# Binder mutations against protein rep from Gammaproteobacteria

Target, protein rep: VRHCPICQWRFSLRWQAHFYHSLPRVAADYPDARWLFLTLTVRNCPITELGDTLTVMNAAFQRLKDRKEFRGVLGWVRTTEVTRGKDGSAHPHFHTLLMVSPSMLSGDGYVKHARWVELWRDCLRVE

Starting minibinder: GKIFIVKIRSEDIAVITEVGSENDRFNYAVADFIYNQIDSKYYDVELYEYDPKTKKLTFLKSK

Predicted starting complex, target first:
Amino acid sequence: VRHCPICQWRFSLRWQAHFYHSLPRVAADYPDARWLFLTLTVRNCPITELGDTLTVMNAAFQRLKDRKEFRGVLGWVRTTEVTRGKDGSAHPHFHTLLMVSPSMLSGDGYVKHARWVELWRDCLRVE
Amino acid sequence: GKIFIVKIRSEDIAVITEVGSENDRFNYAVADFIYNQIDSKYYDVELYEYDPKTKKLTFLKSK
């Protein structure tokens, strides 16, 4: 995600320390929380279809939030970014920062990255 | 909970950042933090509150 200021900023190892020092009430309320980064995307689309594509992605994200695998997520920050391909097409992304309970990284709630990809793909399909 | 929205725009980029949880204090604090981290020299930045129950979007501030 080359032009997203949120995403570029988040790659810094200093971000997490700065975030917790700047938000002591979050640190107090969630002392053991961990953070998971997910990029959720779809194929490039014509610019004229971007609105419909974002609507589909928003609906899919609502379905993702309802999945049992999402139950350990304590809060979320979702950045919507649209980049342009060389052919003028649009490439929308959700860059998602999930604040999670520790069990989602090493316990009964653990979800592999590949499973998140599978879940997103499933949520994009309307059943 | 209420969703807080940070809209960030420049010549080359337009992004929307949304913050949500069951804790409104968390949502505002995180959104306000993000708002303050983005440099207004390079970006137009706006902060909104969205109530999904009433579908009301409220402008809070910009830089």

All structures and binding effects here are computed predictions that would still need testing by experiment.

## p.Glu18Ser and p.Ala29Phe

The calculation disfavors p.Glu18Ser with p.Ala29Phe, so the starting design remains the baseline. On the binder's second strand, Ser18 keeps the backbone hydrogen bond to target Arg78 but gives up glutamate's salt bridge to it. On the helix, Phe29 reaches target Arg25, while binder Phe26 loses target Gly75. Either mutation could be responsible.

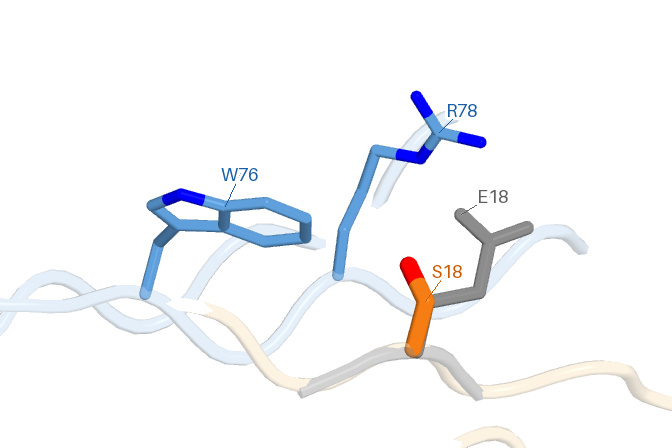
p.Glu18Ser beside target Trp76 and Arg78, with the old side chain gray, the new one orange and target residues blue. Throughout, dashed lines are the polar contacts of just the one model drawn; a bond that most other predictions lack is treated as absent in the text.

## p.Ile34Leu

p.Ile34Leu makes no appreciable difference in silico and is not kept. The helix isoleucine only grazes target Ile6 and Val77, whereas leucine rests against target Trp9 and Phe19. The extra hydrophobic contact brings no evident gain.

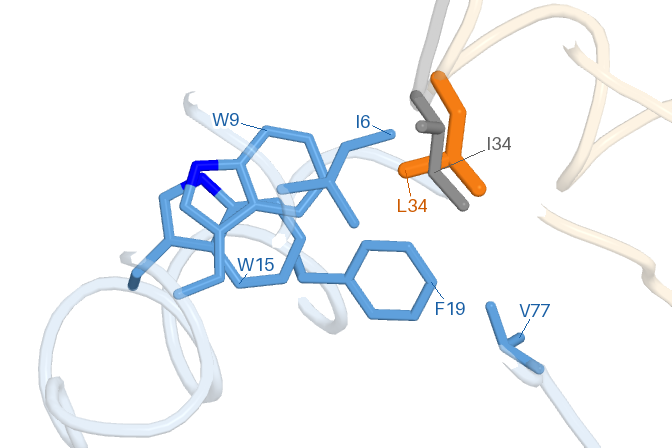
p.Ile34Leu among target Ile6, Trp9, Phe19 and Val77.

## p.Val19Ile

The calculation is indifferent to p.Val19Ile, and the baseline stands. Both side chains lie against target Val77. Both are also beta-branched and suit a strand, which probably explains why they are interchangeable.

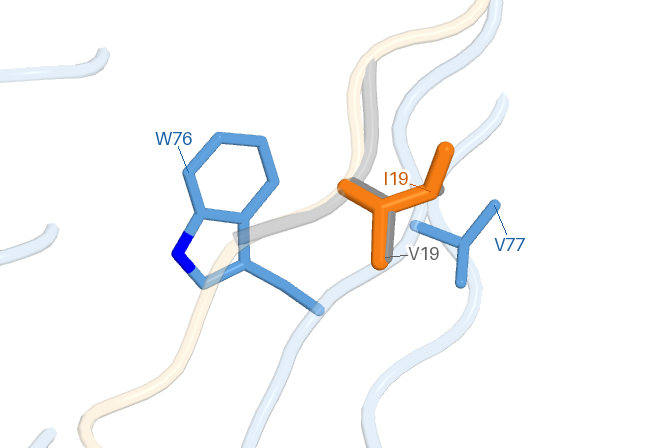
p.Val19Ile next to target Trp76 and Val77.

## p.Asn23Arg

p.Asn23Arg is expected to hurt and is dropped. In the loop before the binder's helix, asparagine hydrogen-bonds to target Tyr30. Arginine merely leans on that tyrosine and forms a salt bridge with target Asp29. An ion pair from a long, flexible side chain may be poor compensation for a short, well-placed hydrogen bond.

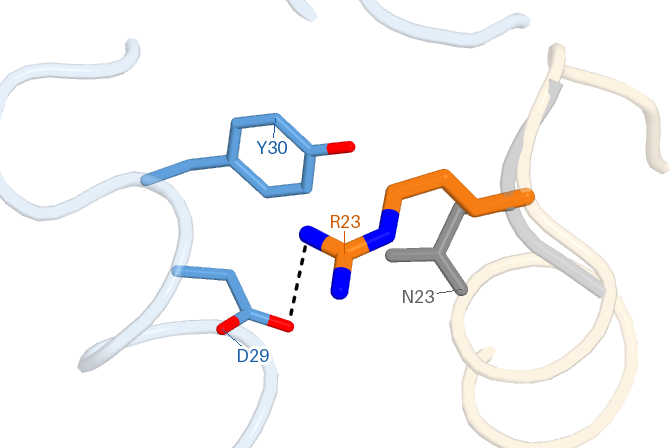
p.Asn23Arg with target Asp29 and Tyr30.

## p.Gly20Lys and p.Arg25Lys

Combining p.Gly20Lys and p.Arg25Lys underperforms in silico, leaving the baseline unchanged. Lys20 lays a side chain on target Trp76 and preserves the backbone pairing, but loses glycine's additional hydrogen bond to that residue. Binder Lys25 lacks arginine's salt bridge to target Asp29, and binder Phe26 leaves target Gly75. The cost cannot be divided between the mutations.

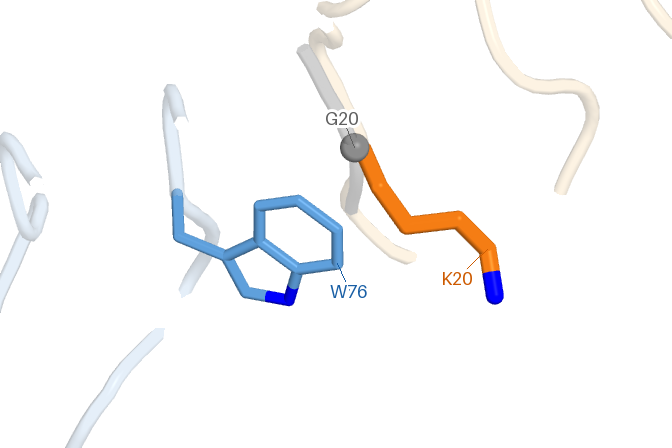
p.Gly20Lys against target Trp76.

## p.Val15Ser

p.Val15Ser is favored by the calculation and enters the baseline. On the second strand, valine touches target Glu81, while serine contacts target Cys4 instead. A small polar group may sit more comfortably near an acidic residue, though the contacts alone do not explain the gain.

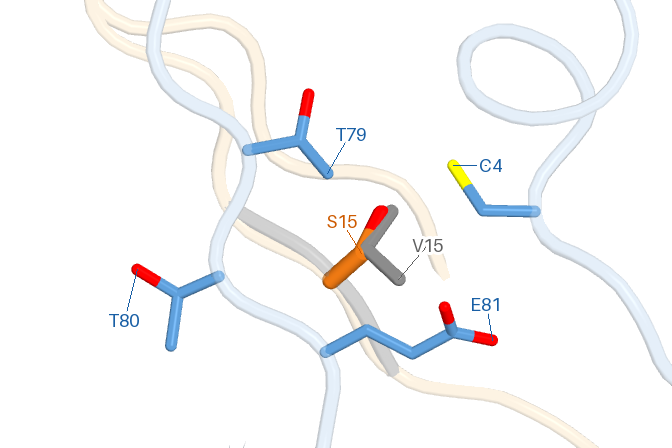
p.Val15Ser near target Cys4, Thr79, Thr80 and Glu81.

## p.Phe33Lys

With p.Phe33Lys the mutant underperforms in silico and is discarded. The helix phenylalanine covers target His18, Phe19, Ser22 and Leu23. Lysine abandons that patch for target Val26 and brings its positive charge close to target Arg25. The binder shifts, also losing contact with target Pro5 and Ile6, which suggests that the ring anchors the helix.

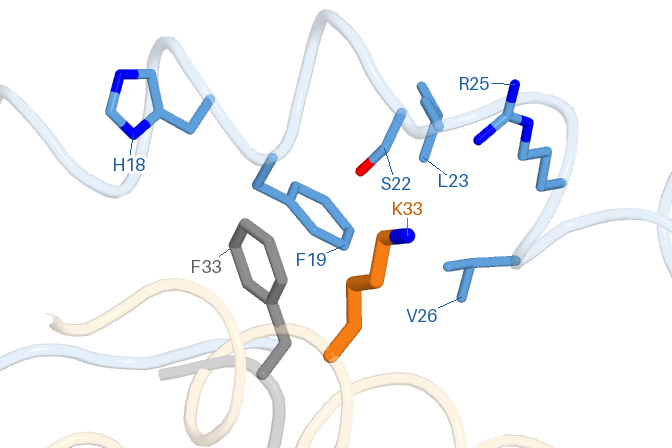
p.Phe33Lys with target His18, Phe19, Ser22, Leu23, Arg25 and Val26.

## p.Val30Leu

The calculation disfavors p.Val30Leu, so valine stays. Leucine retains this helix position's contact with target Phe19 and extends to target Val77, but a hydrogen bond between binder Gly20 and target Trp76 disappears. The larger side chain may disturb the neighboring strand pairing.

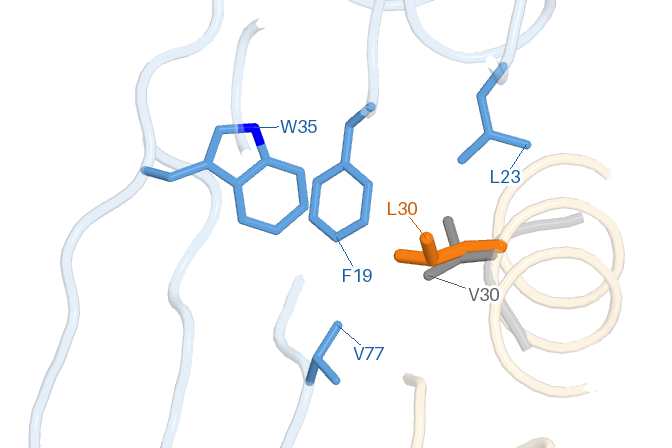
p.Val30Leu among target Phe19, Leu23, Trp35 and Val77.

## p.Ile13Tyr and p.Ile34Leu

Together, p.Ile13Tyr and p.Ile34Leu outperform the baseline in silico, and both are carried forward. On the second strand, Ile13 touches target His3 and Cys4, whereas Tyr13 lies against target Glu81 and hydrogen-bonds to it. Leu34 exchanges target Ile6 for glancing contact with target Trp9 and Val77. Since p.Ile34Leu was neutral alone, tyrosine is the likelier contributor.

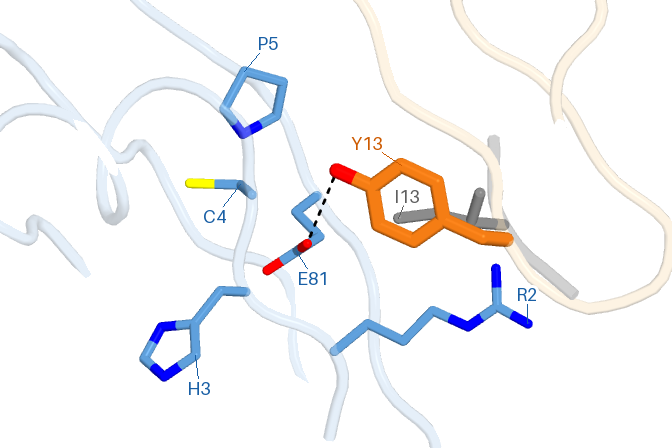
p.Ile13Tyr near target His3, Cys4, Pro5 and Glu81.

## p.Glu18Lys

p.Glu18Lys is predicted to be neutral and is not adopted. Lysine replaces the salt bridge to target Arg78 with a like-charge approach, yet keeps the backbone hydrogen bond and the contact with target Trp76. Tolerance of this charge reversal suggests that the salt bridge contributes little.

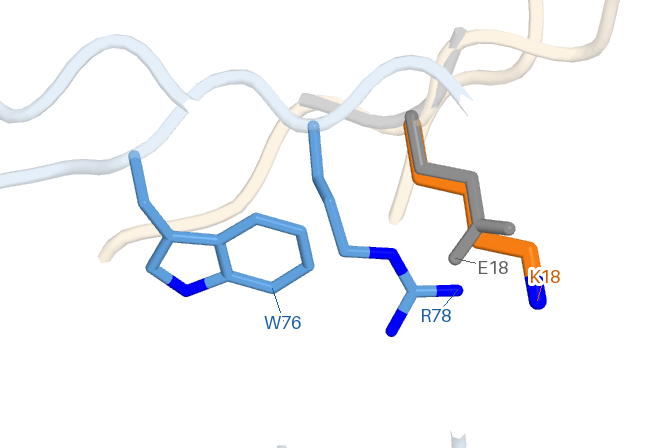
p.Glu18Lys beside target Trp76 and Arg78.

## p.Asp12Ala

Predicted binding is essentially unchanged by p.Asp12Ala, and the baseline keeps aspartate. Neither residue in this binder loop makes lasting contact with the target, so removing the charge presumably has little to disrupt.

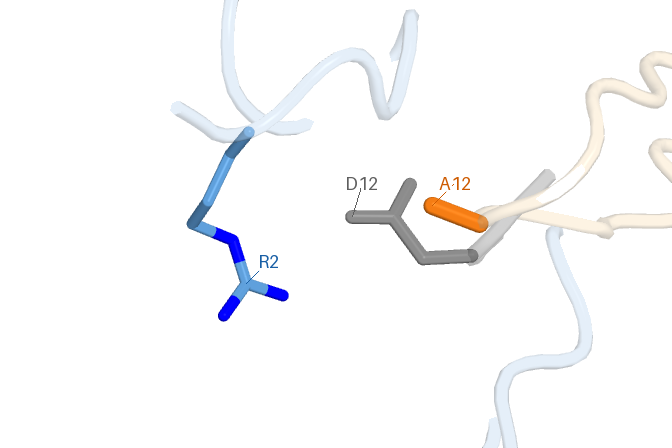
p.Asp12Ala with target Arg2.

## p.Ala29Asp

p.Ala29Asp is expected to help and joins the baseline. The helix alanine only skims target Leu23 and Val26, while aspartate forms a salt bridge with target Arg25. Binder Asn23 also gains a hydrogen bond to target Asp29. The new acid may additionally offset the repulsion between binder Arg25 and target Arg25.

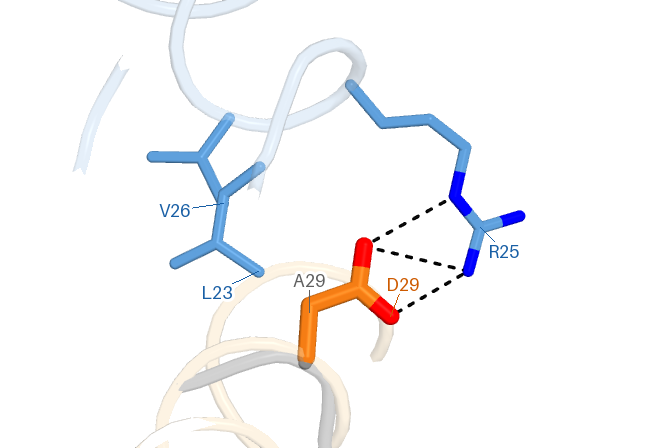
p.Ala29Asp near target Leu23, Arg25 and Val26.

## p.Ser21Thr

The calculation strongly disfavors p.Ser21Thr, which is dropped. Serine, in the loop after the second strand, lightly brushes target Leu74, Gly75 and Trp76. Threonine presses on target Gly75, and binder Phe26 loses both that glycine and target Trp35. The added methyl group seems to crowd a tight corner and unseat the ring.

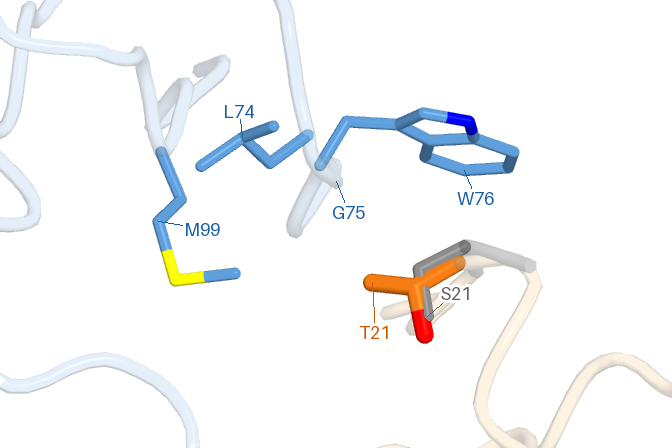
p.Ser21Thr beside target Leu74, Gly75, Trp76 and Met99.

## p.Thr17Asp and p.Arg25Tyr

The pair p.Thr17Asp and p.Arg25Tyr is expected to hurt badly and is not retained. Asp17 still hydrogen-bonds to target Thr79 and gains a salt bridge with target Arg10, but lacks threonine's close packing. Binder Tyr25 trades the salt bridge to target Asp29 for a hydrogen bond, and binder Tyr13 loses target Glu81. These losses may outweigh the new ion pair, but neither mutation can be singled out.

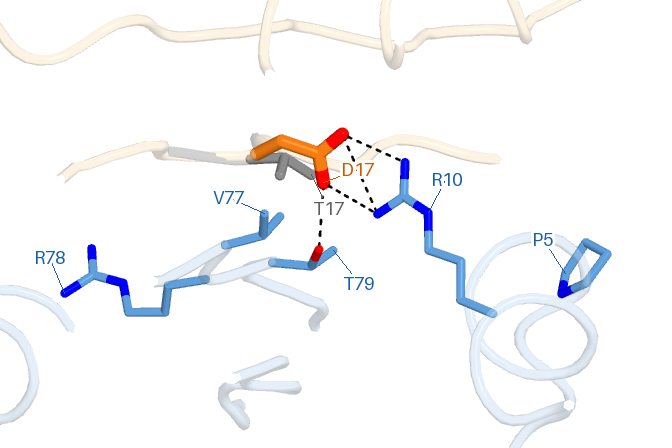
p.Thr17Asp with target Arg10, Arg78 and Thr79.

## p.Asp29Glu

p.Asp29Glu performs on a par with the baseline in silico, so aspartate remains. Glutamate preserves the salt bridge to target Arg25 and adds contact along that side chain, while binder Phe26 loses target Trp35. Negative charge appears to matter more here than length.

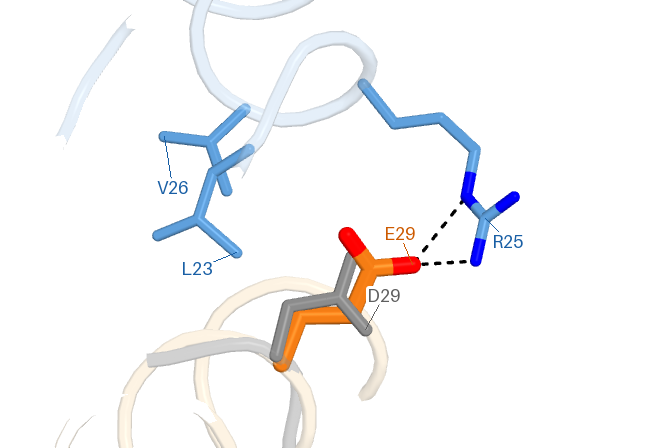
p.Asp29Glu near target Leu23, Arg25 and Val26.

## p.Leu34Phe

The calculation shows no clear preference for p.Leu34Phe, and leucine stays. In the current baseline model, leucine touches target Ile6, while the ring reaches target Pro5, Trp15 and Val77. This site seems to accommodate extra bulk without rewarding it.

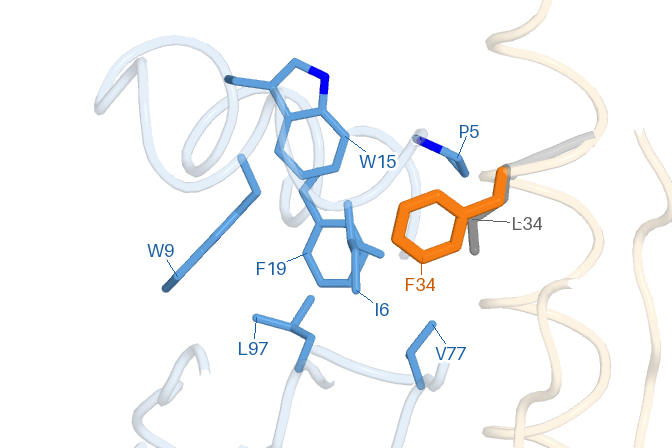
p.Leu34Phe among target Pro5, Ile6, Trp15 and Val77.

## p.Ile16Val and p.Val30Pro

The mutant carrying p.Ile16Val and p.Val30Pro underperforms in silico and is set aside. Val16 maintains the backbone hydrogen bond to target Thr80. Pro30 moves from target Phe19 to target Tyr20 and Leu23, and binder Ile3 and Glu18 no longer nestle against target Trp76. Proline, which cannot donate a helical hydrogen bond, is the more plausible cause, although it is not tested alone.

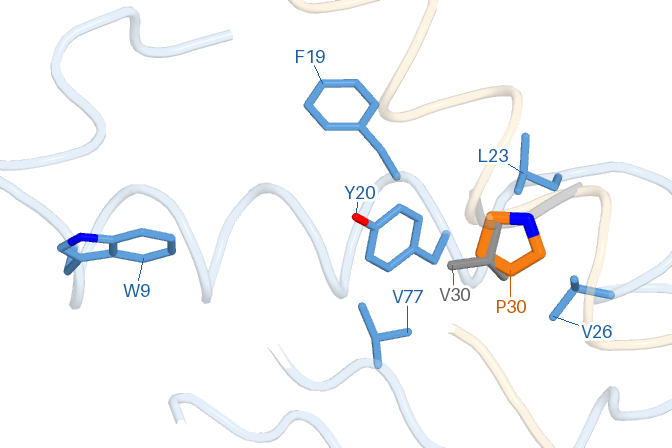
p.Val30Pro with target Phe19, Tyr20 and Leu23.

## p.Leu34Ile

Reverting through p.Leu34Ile is neutral in the calculation, and the baseline retains leucine. Isoleucine contacts target Trp9 instead of Ile6, and binder Gln37 loses its hydrogen bond to target His18. Because this mutant still has Tyr13, it supports crediting the earlier joint gain to tyrosine.

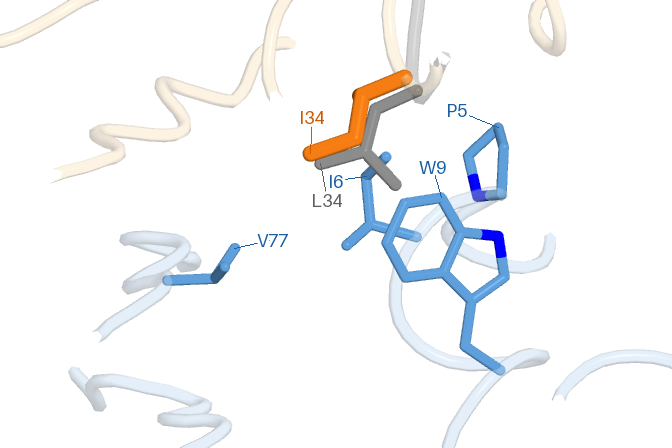
p.Leu34Ile near target Pro5, Ile6, Trp9 and Val77.

## p.Val19Ala and p.Val30Thr

p.Val19Ala with p.Val30Thr is heavily disfavored by the calculation, and neither is kept. Ala19 loses valine's firm contact with target Val77. The polar Thr30 leaves target Phe19 and only grazes target Leu23 and Val77. Thinning the hydrophobic contact from both strand and helix probably explains the drop, though each mutation's share is unknown.

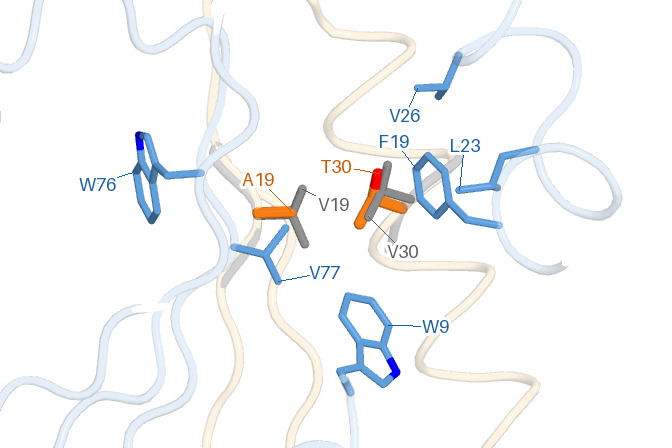
p.Val30Thr and p.Val19Ala with target Phe19, Leu23, Trp76 and Val77.

## The final design

The best design carries p.Ile13Tyr, p.Val15Ser, p.Ala29Asp and p.Ile34Leu. It far outperforms the starting design in silico, and its interface is predicted with confidence.

Final sequence: GKIFIVKIRSEDYASITEVGSENDRFNYDVADFLYNQIDSKYYDVELYEYDPKTKKLTFLKSK

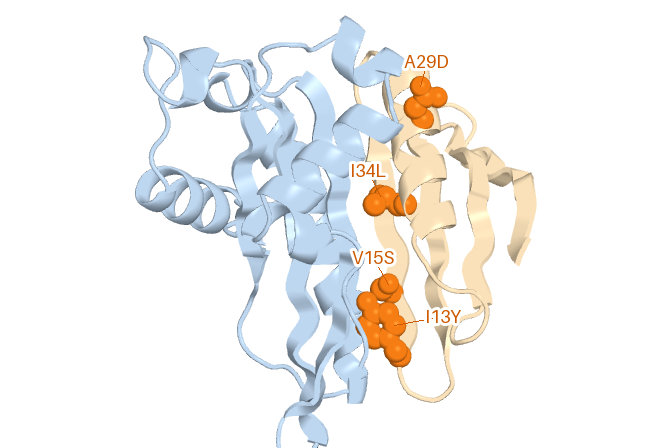
The whole final complex, with the target pale blue, the binder pale orange and side chains that differ from the start as orange spheres.

## What this target wants

The predictions favor a strand that pairs through binder positions 16, 18 and 20 with target Thr80, Arg78 and Trp76, alongside a helix that supplies hydrophobic contact. Binder Phe33 covers target His18, Phe19, Ser22 and Leu23. Binder Phe26, never mutated here, sits among target Val26, Tyr30, Trp35, Gly75 and Met99. Between strand and helix, the models prefer binder Val30 against target Phe19 and accept valine or isoleucine at position 19 against target Val77.

Around this core, the calculation favors binder Tyr13 for hydrogen bonding to target Glu81, a small polar Ser15, Asn23 facing target Tyr30, and either acid at position 29 opposite target Arg25. Binder Thr17, Gly20 and Arg25 are sensible to retain, although the evidence comes only from double mutants. Binder positions 12 and 18 tolerate a change of charge, and position 34 accepts isoleucine, leucine or phenylalanine.

The predictions argue against extra bulk at binder positions 21 and 30, arginine at 23, lysine at 33, and weakening the hydrophobic contacts at 19 and 30 together. Proline within the helix is also suspect.